# Editing a minibinder against a gammaproteobacterial regulatory protein

A loop histidine stood out as the only aromatic residue in a site otherwise made of aliphatic, amide and acidic side chains and glycines. The target was a regulatory protein from Gammaproteobacteria, possibly one domain of it, and the binder was a 94-residue minibinder.

Target: MRKELINSTNVPAAVGAYSHGTAYENLIFTSGQLPVNRDTGHVVAGNISEQSKQSLENLKSVIEAGGGNMETVLKTTCYLANIEDFAEFNTIYSEMFGKDFPARSCFAVEDLPLGVLVEVEAIAHKA

Starting binder: GVEVEAEVDADGRLRVEVEVDLDDGTHVEVEGEVDLRADSEDASVAENALNNIARLARILREALGRDPVKEARLARKIRRTARLAARHAPVRVQ

Backbone model:
Amino acid sequence: MRKELINSTNVPAAVGAYSHGTAYENLIFTSGQLPVNRDTGHVVAGNISEQSKQSLENLKSVIEAGGGNMETVLKTTCYLANIEDFAEFNTIYSEMFGKDFPARSCFAVEDLPLGVLVEVEAIAHKA
Amino acid sequence: GVEVEAEVDADGRLRVEVEVDLDDGTHVEVEGEVDLRADSEDASVAENALNNIARLARILREALGRDPVKEARLARKIRRTARLAARHAPVRVQ
Repeated sequence: MRKELINSTNVPAAVGAYSHGTAYENLIFTSGQLPVNRDTGHVVAGNISEQSKQSLENLKSVIEAGGGNMETVLKTTCYLANIEDFAEFNTIYSEMFGKDFPARSCFAVEDLPLGVLVEVEAIAHKA
Repeated sequence: GVEVEAEVDADGRLRVEVEVDLDDGTHVEVEGEVDLRADSEDASVAENALNNIARLARILREALGRDPVKEARLARKIRRTARLAARHAPVRVQ
């Protein structure tokens, strides 16, 4: 059994040595999703709330391209540029998942690509 | 103290000025601008960085006198973010 490559047309094209996600059997693994708008190709201009929304929308698109949905997410890993952003990020995160939240690690890092405020990756199962 | 000014002018330029002077002698000064109407990755990264610098400066201003560790961390983050912005737009930092 070989891994399946997942690439969504609803998120910015992968620029580098990675796929948007991979799948094996019923499991889906995403790359870290940056808050880049597909139509502009640029980091969304805004605060942590707008960037969190874009990152999570990109995440949702990759999961759906892999055959899952937000309810089938098992684990997220959330990277913040500033720990002070956690409460605002969490508000958007809670809205995007709704209920029955996946397991989560969330922490601040020294830097993120493109100077973004947030990056999110996930492990999900196919619906 | 902390001084922060962030404004968008009539021509659509974001201008951010921040000056941080902490009791331990830390001094950070940032002056930067970016054309918000430019359709480029550099402008987008710089805009994000300058907005973050202004936000961090306001958080630092609220923390003054209460938490020296947080003050030092935020000052370092402002300087680091300004150096990132300088790679993409006319931003001066010291």

All structures, gains, losses and neutral effects described here were computed, not measured.

Initially, the binder's first helix ran from target His42 to the acidic target residues Glu84, Asp85 and Glu88, while its second helix reached target Glu110 and Asp111. Each mutant was made from, and compared with, the best design so far, called the template.

## Ser44 to Val and Val45 to Ala

For the mutant with Ser44 to Val and Val45 to Ala, predicted binding was worse. In the first helix, Ser44 had rested against target His42 and Val45 against target Leu114. The mutant could not be placed reliably. Crowding at the histidine or lost hydrophobic contact with the leucine could have been responsible.

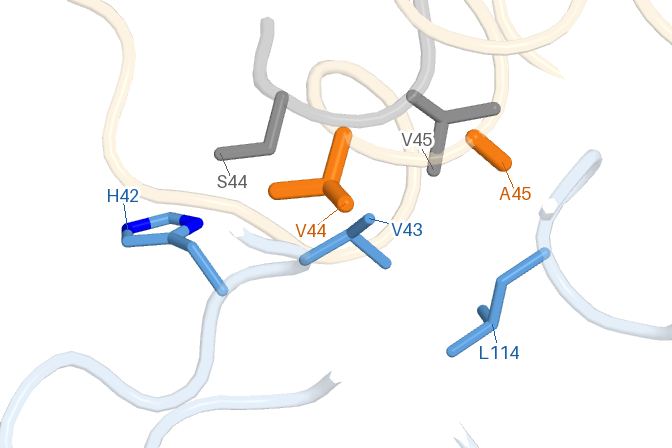
Ser44 to Val and Val45 to Ala near target His42, Val43 and Leu114, with old side chains gray, new ones orange and target residues blue. These views use one predicted model apiece and draw its polar contacts as dashes; a bond that most other predictions lack is treated as absent in the text.

## Glu41 to Ile

Bearing Glu41 to Ile, the binder held the target with about the same predicted strength. This first-helix glutamate had grazed target His42 and Leu114, and isoleucine only grazed target Gly41 and His42. Added hydrophobicity apparently had little surface to work on, and the edit was dropped.

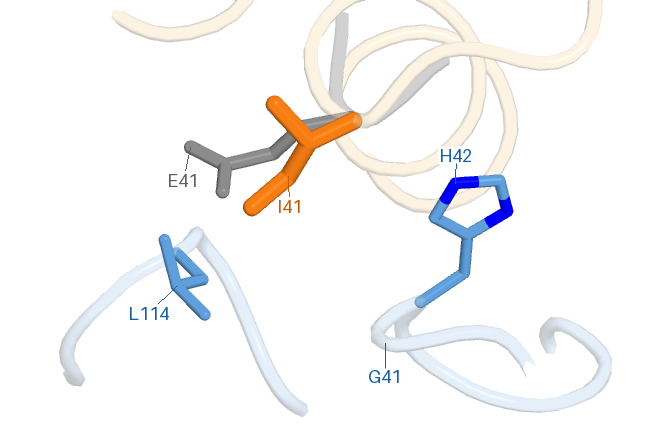
Glu41 to Ile beside target Gly41, His42 and Leu114.

## Leu74 to Ser

Incorporating Leu74 to Ser reduced predicted affinity. This second-helix leucine had made only glancing contact with target Glu84, yet the mutant had no dependable pose. The leucine may have supported the binder's own packing, which a small polar side chain would do poorly.

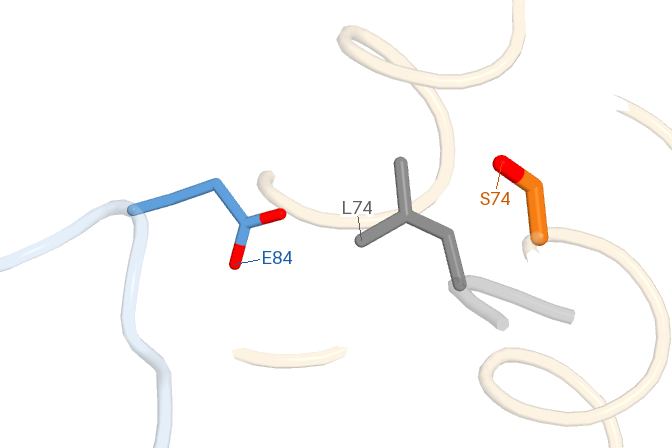
Leu74 to Ser near target Glu84, with the mutant laid onto the earlier design's pose.

## Glu47 to Gln

Glu47 to Gln left the modelled binder about as sticky toward the target as before. Both side chains lay against target Ala45 from the first helix, suggesting that this contact did not need the negative charge. The template kept glutamate.

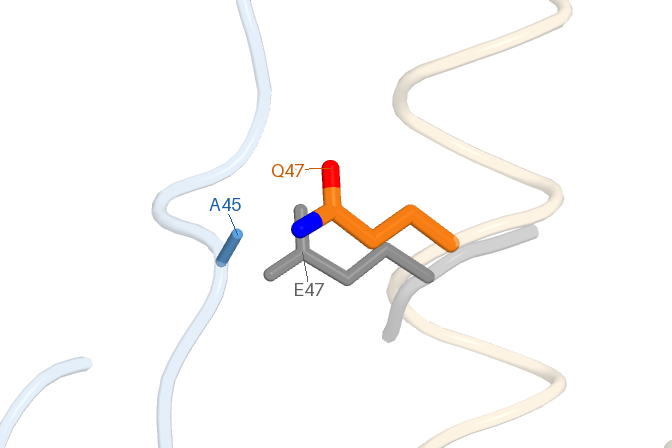
Glu47 to Gln beside target Ala45.

## Ser40 to Thr and Leu64 to Asp

With Ser40 to Thr and Leu64 to Asp, predicted affinity improved over the template. Both positions lay in loops. Residue 40 brushed target His42 before and after, and residue 64 had no consistent target contact in either form. Elsewhere, binder Asn48 gained packing against target Ala45, and binder Lys70 against target Glu84, so the benefit seemed indirect. Both edits were carried forward.

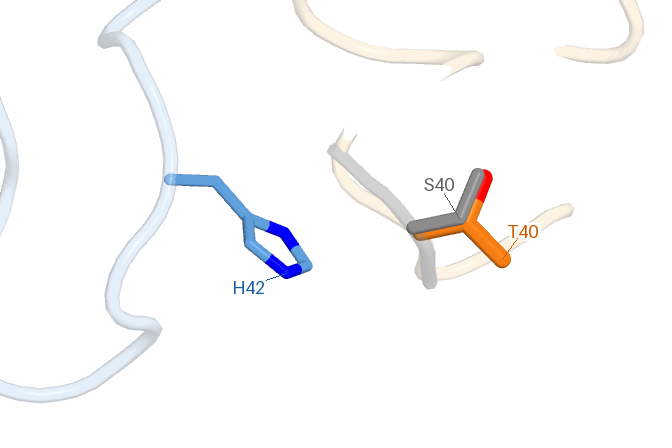
Ser40 to Thr beside target His42.

## Thr40 to Ser

For the Thr40 to Ser mutant, the computed interface bound much as before. Either residue only skimmed target His42. Because this reversal left Asp64 in place, it pointed to Leu64 to Asp as the source of the preceding gain, although no direct contact explained that. The template retained Thr40.

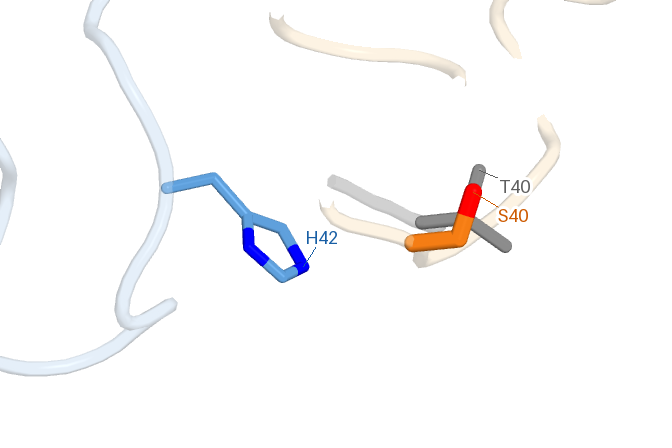
Thr40 to Ser beside target His42.

## Leu74 to Val

Bearing Leu74 to Val, the binder was predicted to bind less strongly. The faint contact with target Glu84 persisted, but binder Asn48 lost its packing against target Ala45. Valine and serine are both shorter than leucine and less favorable in helices, so either may have unsettled the structure behind the interface.

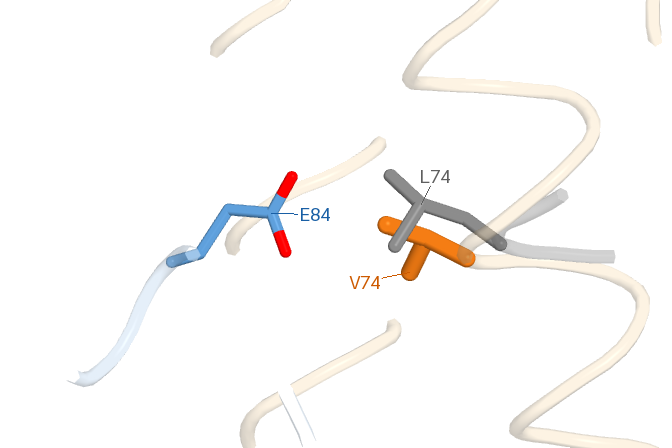
Leu74 to Val near target Glu84.

## Asn48 to Leu

Incorporating Asn48 to Leu boosted predicted affinity. From the first helix, asparagine had touched target Val43 and Ala45 and hydrogen-bonded to target Gln51 and the backbone of target Gly115. Leucine gave up those bonds and nestled against target Ala45, Gln51, Val116 and Leu117. Burying nonpolar surface plausibly repaid the loss, and this mutant became the template.

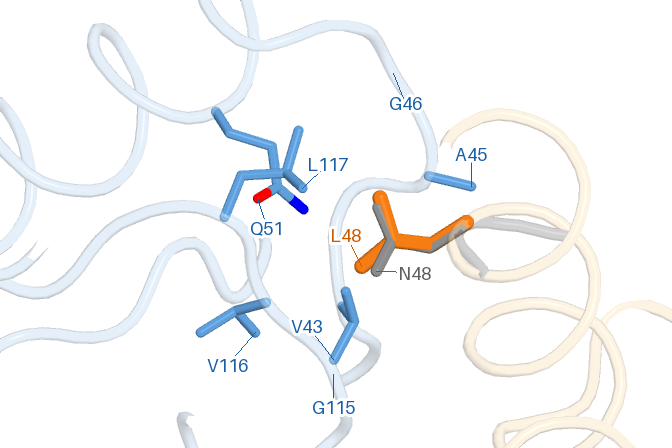
Asn48 to Leu among target Val43, Ala45, Gly46, Gln51, Gly115, Val116 and Leu117.

## Arg55 to Leu and Arg80 to Lys

Arg55 to Leu with Arg80 to Lys rendered the modelled binder less sticky. In the first helix, Arg55 had formed salt bridges with target Asp85 and Glu88, whereas leucine found no lasting partner. In the second, Lys80 preserved the bridges to target Glu110 and Asp111 and lay against both.

Binder Leu48 also lost contact with target Val116, and binder Lys77 lost its hydrogen bond to the backbone of target Glu110. The missing charge at 55 was a plausible cause, but neither edit was tested alone.

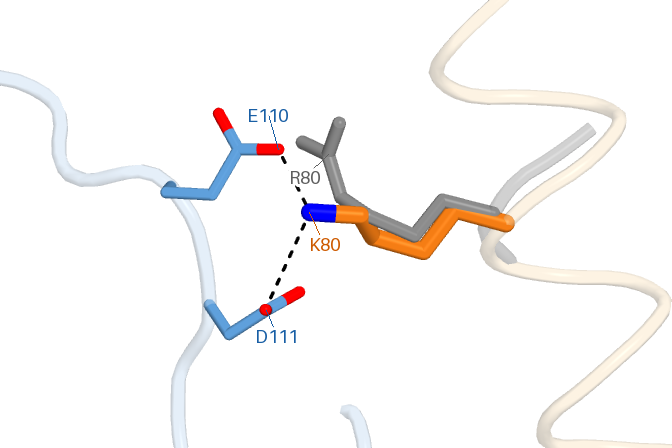
Arg80 to Lys beside target Glu110 and Asp111.

## Arg55 to Lys

With Arg55 to Lys, computed affinity rose above the template's. Lysine kept both salt bridges to target Asp85 and Glu88, consistent with this acidic patch favoring a positive partner. The contacts did not explain its advantage over arginine. Lys55 was carried forward.

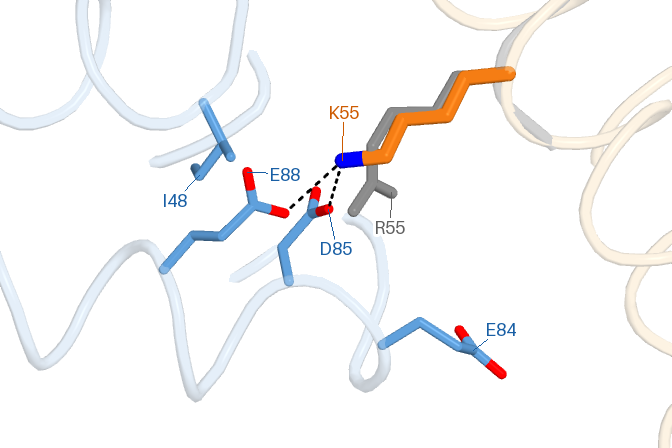
Arg55 to Lys near target Ile48, Glu84, Asp85 and Glu88.

## Glu41 to Ser and Leu48 to Asn

For the mutant with Glu41 to Ser and Leu48 to Asn, predicted binding was better. Residue 41 went from marginal contacts to a hydrogen bond between its backbone and target His42. Asn48 recovered its packing against target Val43 and its bonds to target Gln51 and Gly115, keeping target Ala45 but giving up target Leu117.

Binder Ser44 also settled against target His42, binder Asn51 bonded to the backbone of target Ala45, and binder Leu84 met target Gly115. Since leucine had earlier beaten asparagine, the preference at 48 may have depended on residue 41, but the credit could not be divided. Both edits entered the template.

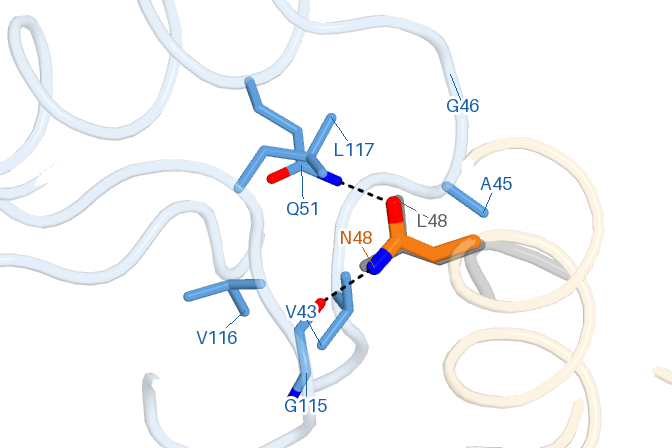
Leu48 to Asn among target Val43, Ala45, Gly46, Gln51, Gly115, Val116 and Leu117.

## Asn48 to His and Leu56 to Ile

Bearing Asn48 to His and Leu56 to Ile, the binder was predicted to bind far less strongly. Asn48 had bridged target Gln51 and Gly115, and Leu56, further along the first helix, had leaned on target Asn82. No trustworthy pose emerged. A rigid ring at 48 or branching near the backbone at 56 might have spoiled the fit.

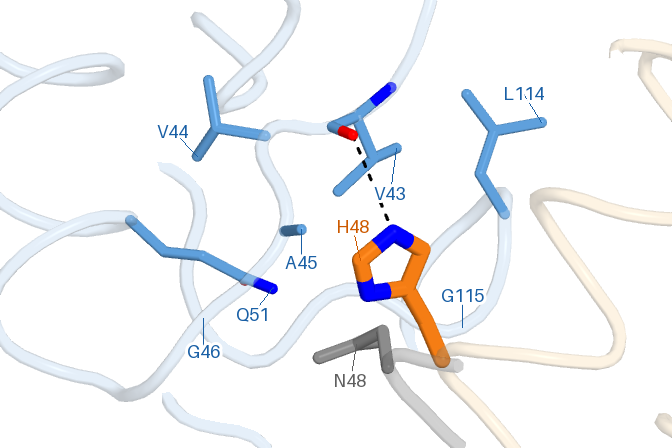
Asn48 to His among target Val43, Val44, Ala45, Gly46, Gln51, Leu114 and Gly115.

## Asp39 to Asn and Thr40 to His

Incorporating Asp39 to Asn and Thr40 to His lowered expected affinity. Both loop positions stayed at the fringe of target His42. The pair removed a negative charge and added bulk, but the contacts did not account for the decline.

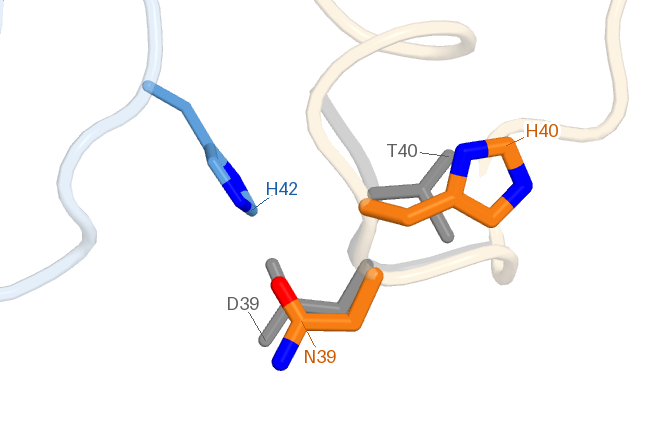
Asp39 to Asn and Thr40 to His beside target His42.

## Leu84 to Met

Leu84 to Met made the modelled binder neither noticeably more nor less sticky. This second-helix leucine had sat against target Gly115, which methionine only brushed, and binder Asn48 lost its packing against target Val43. These contacts apparently had some slack. The template kept leucine.

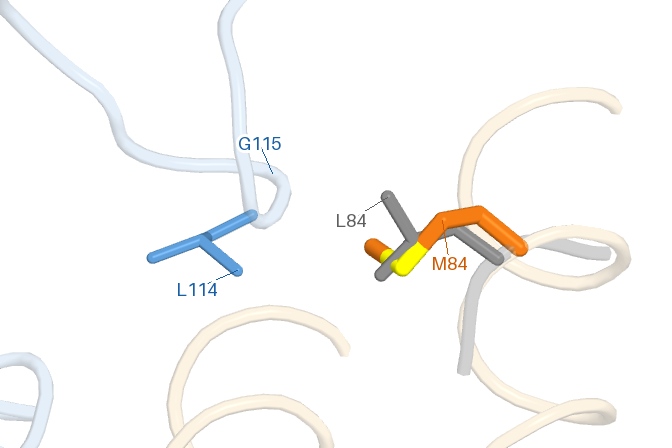
Leu84 to Met near target Leu114 and Gly115.

## Asp39 to Pro

With Asp39 to Pro, predicted affinity showed no real departure from the template. Both residues made only slight contact with target His42, suggesting that the loop did not require a negative charge here. The edit was not kept.

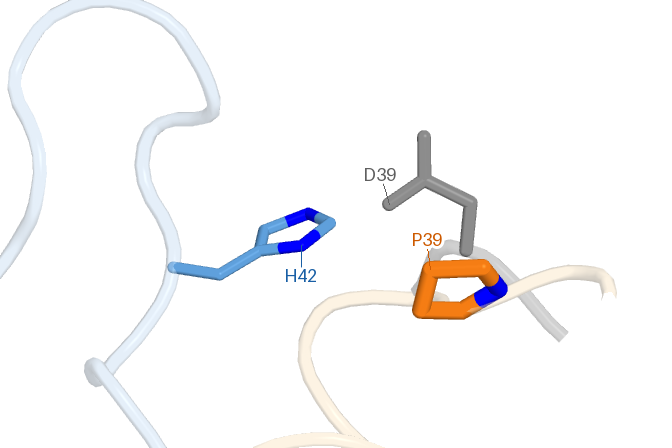
Asp39 to Pro beside target His42.

## Asn52 to Tyr

For the Asn52 to Tyr mutant, predicted binding was far worse. From the first helix, Asn52 had hydrogen-bonded to target Asn82 and pressed against target Leu117. The mutant could not be positioned with confidence, perhaps because a large aromatic ring did not fit where the small amide had.

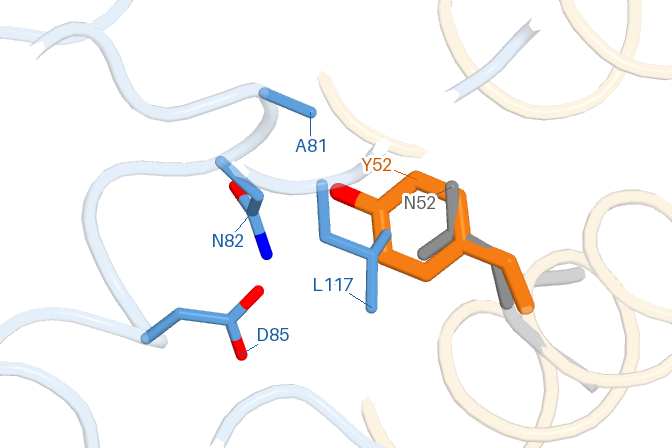
Asn52 to Tyr near target Ala81, Asn82, Asp85 and Leu117.

## Ser44 to Glu

Bearing Ser44 to Glu, the binder was expected to bind far less strongly. Glutamate still lay against target His42 and added both packing and a backbone hydrogen bond at target Val43. However, binder Ser41 lost its bond to target His42, and binder Glu47 and Asn48 both lost their packing against target Ala45. The longer side chain seemed to gain its contacts by displacing its neighbors.

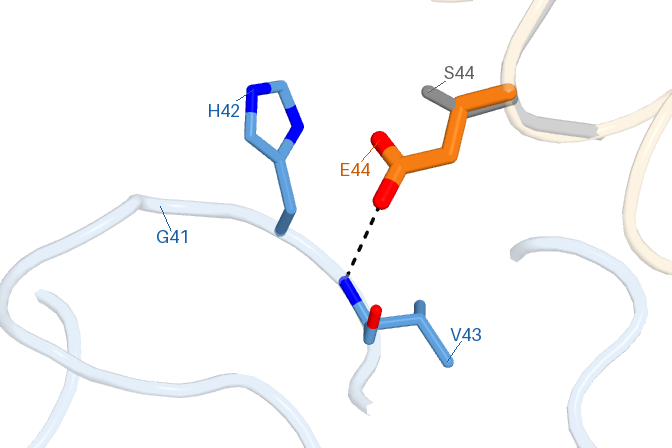
Ser44 to Glu near target Gly41, His42 and Val43, with the old binder laid onto the new pose.

## The resulting design

The best design was the template reached with Glu41 to Ser and Leu48 to Asn, and its predicted binding was far better than the starting binder's. Its net edits were Ser40 to Thr, Glu41 to Ser, Arg55 to Lys and Leu64 to Asp, and its interface was modelled with confidence.

Final binder: GVEVEAEVDADGRLRVEVEVDLDDGTHVEVEGEVDLRADTSDASVAENALNNIAKLARILREADGRDPVKEARLARKIRRTARLAARHAPVRVQ

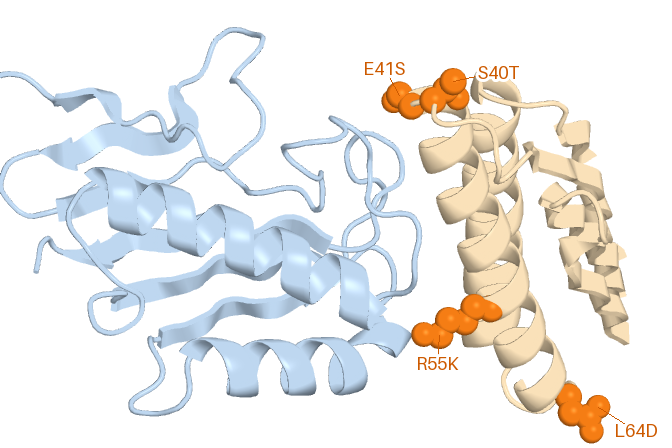
The final complex, with the target pale blue, the binder pale orange and side chains that differ from the start as orange spheres.

## What the predictions favored

Around target His42, the predictions favored small residues, with binder Ser41 bonding through its backbone and binder Ser44 lying against the histidine. Nearby, binder Val45 covered target Leu114, and either glutamate or glutamine at binder position 47 served against target Ala45.

In the middle of the site, they favored compact amides: binder Asn48 for target Gln51 and Gly115, binder Asn51 for target Ala45, and binder Asn52 for target Asn82. Leucine was a credible alternative at 48, having been preferred while the binder carried Glu41.

The target's acidic side was best matched by positive charge. Binder Lys55, preferred to arginine, paired with target Asp85 and Glu88, binder Arg73 with target Glu84, and binder Arg80 with target Glu110 and Asp111. Binder Lys77 bonded to the target backbone at Ala81, Val109 and Glu110, although neither it nor Arg73 was varied. Away from close contact, the predictions favored binder Leu74 and, by inference, Asp64.

The single edits to avoid were glutamate at 44, tyrosine at 52, and serine or valine at 74. Valine at 44 with alanine at 45, leucine at 55 with lysine at 80, histidine at 48 with isoleucine at 56, and asparagine at 39 with histidine at 40 also lowered predicted binding, but were tested only as pairs.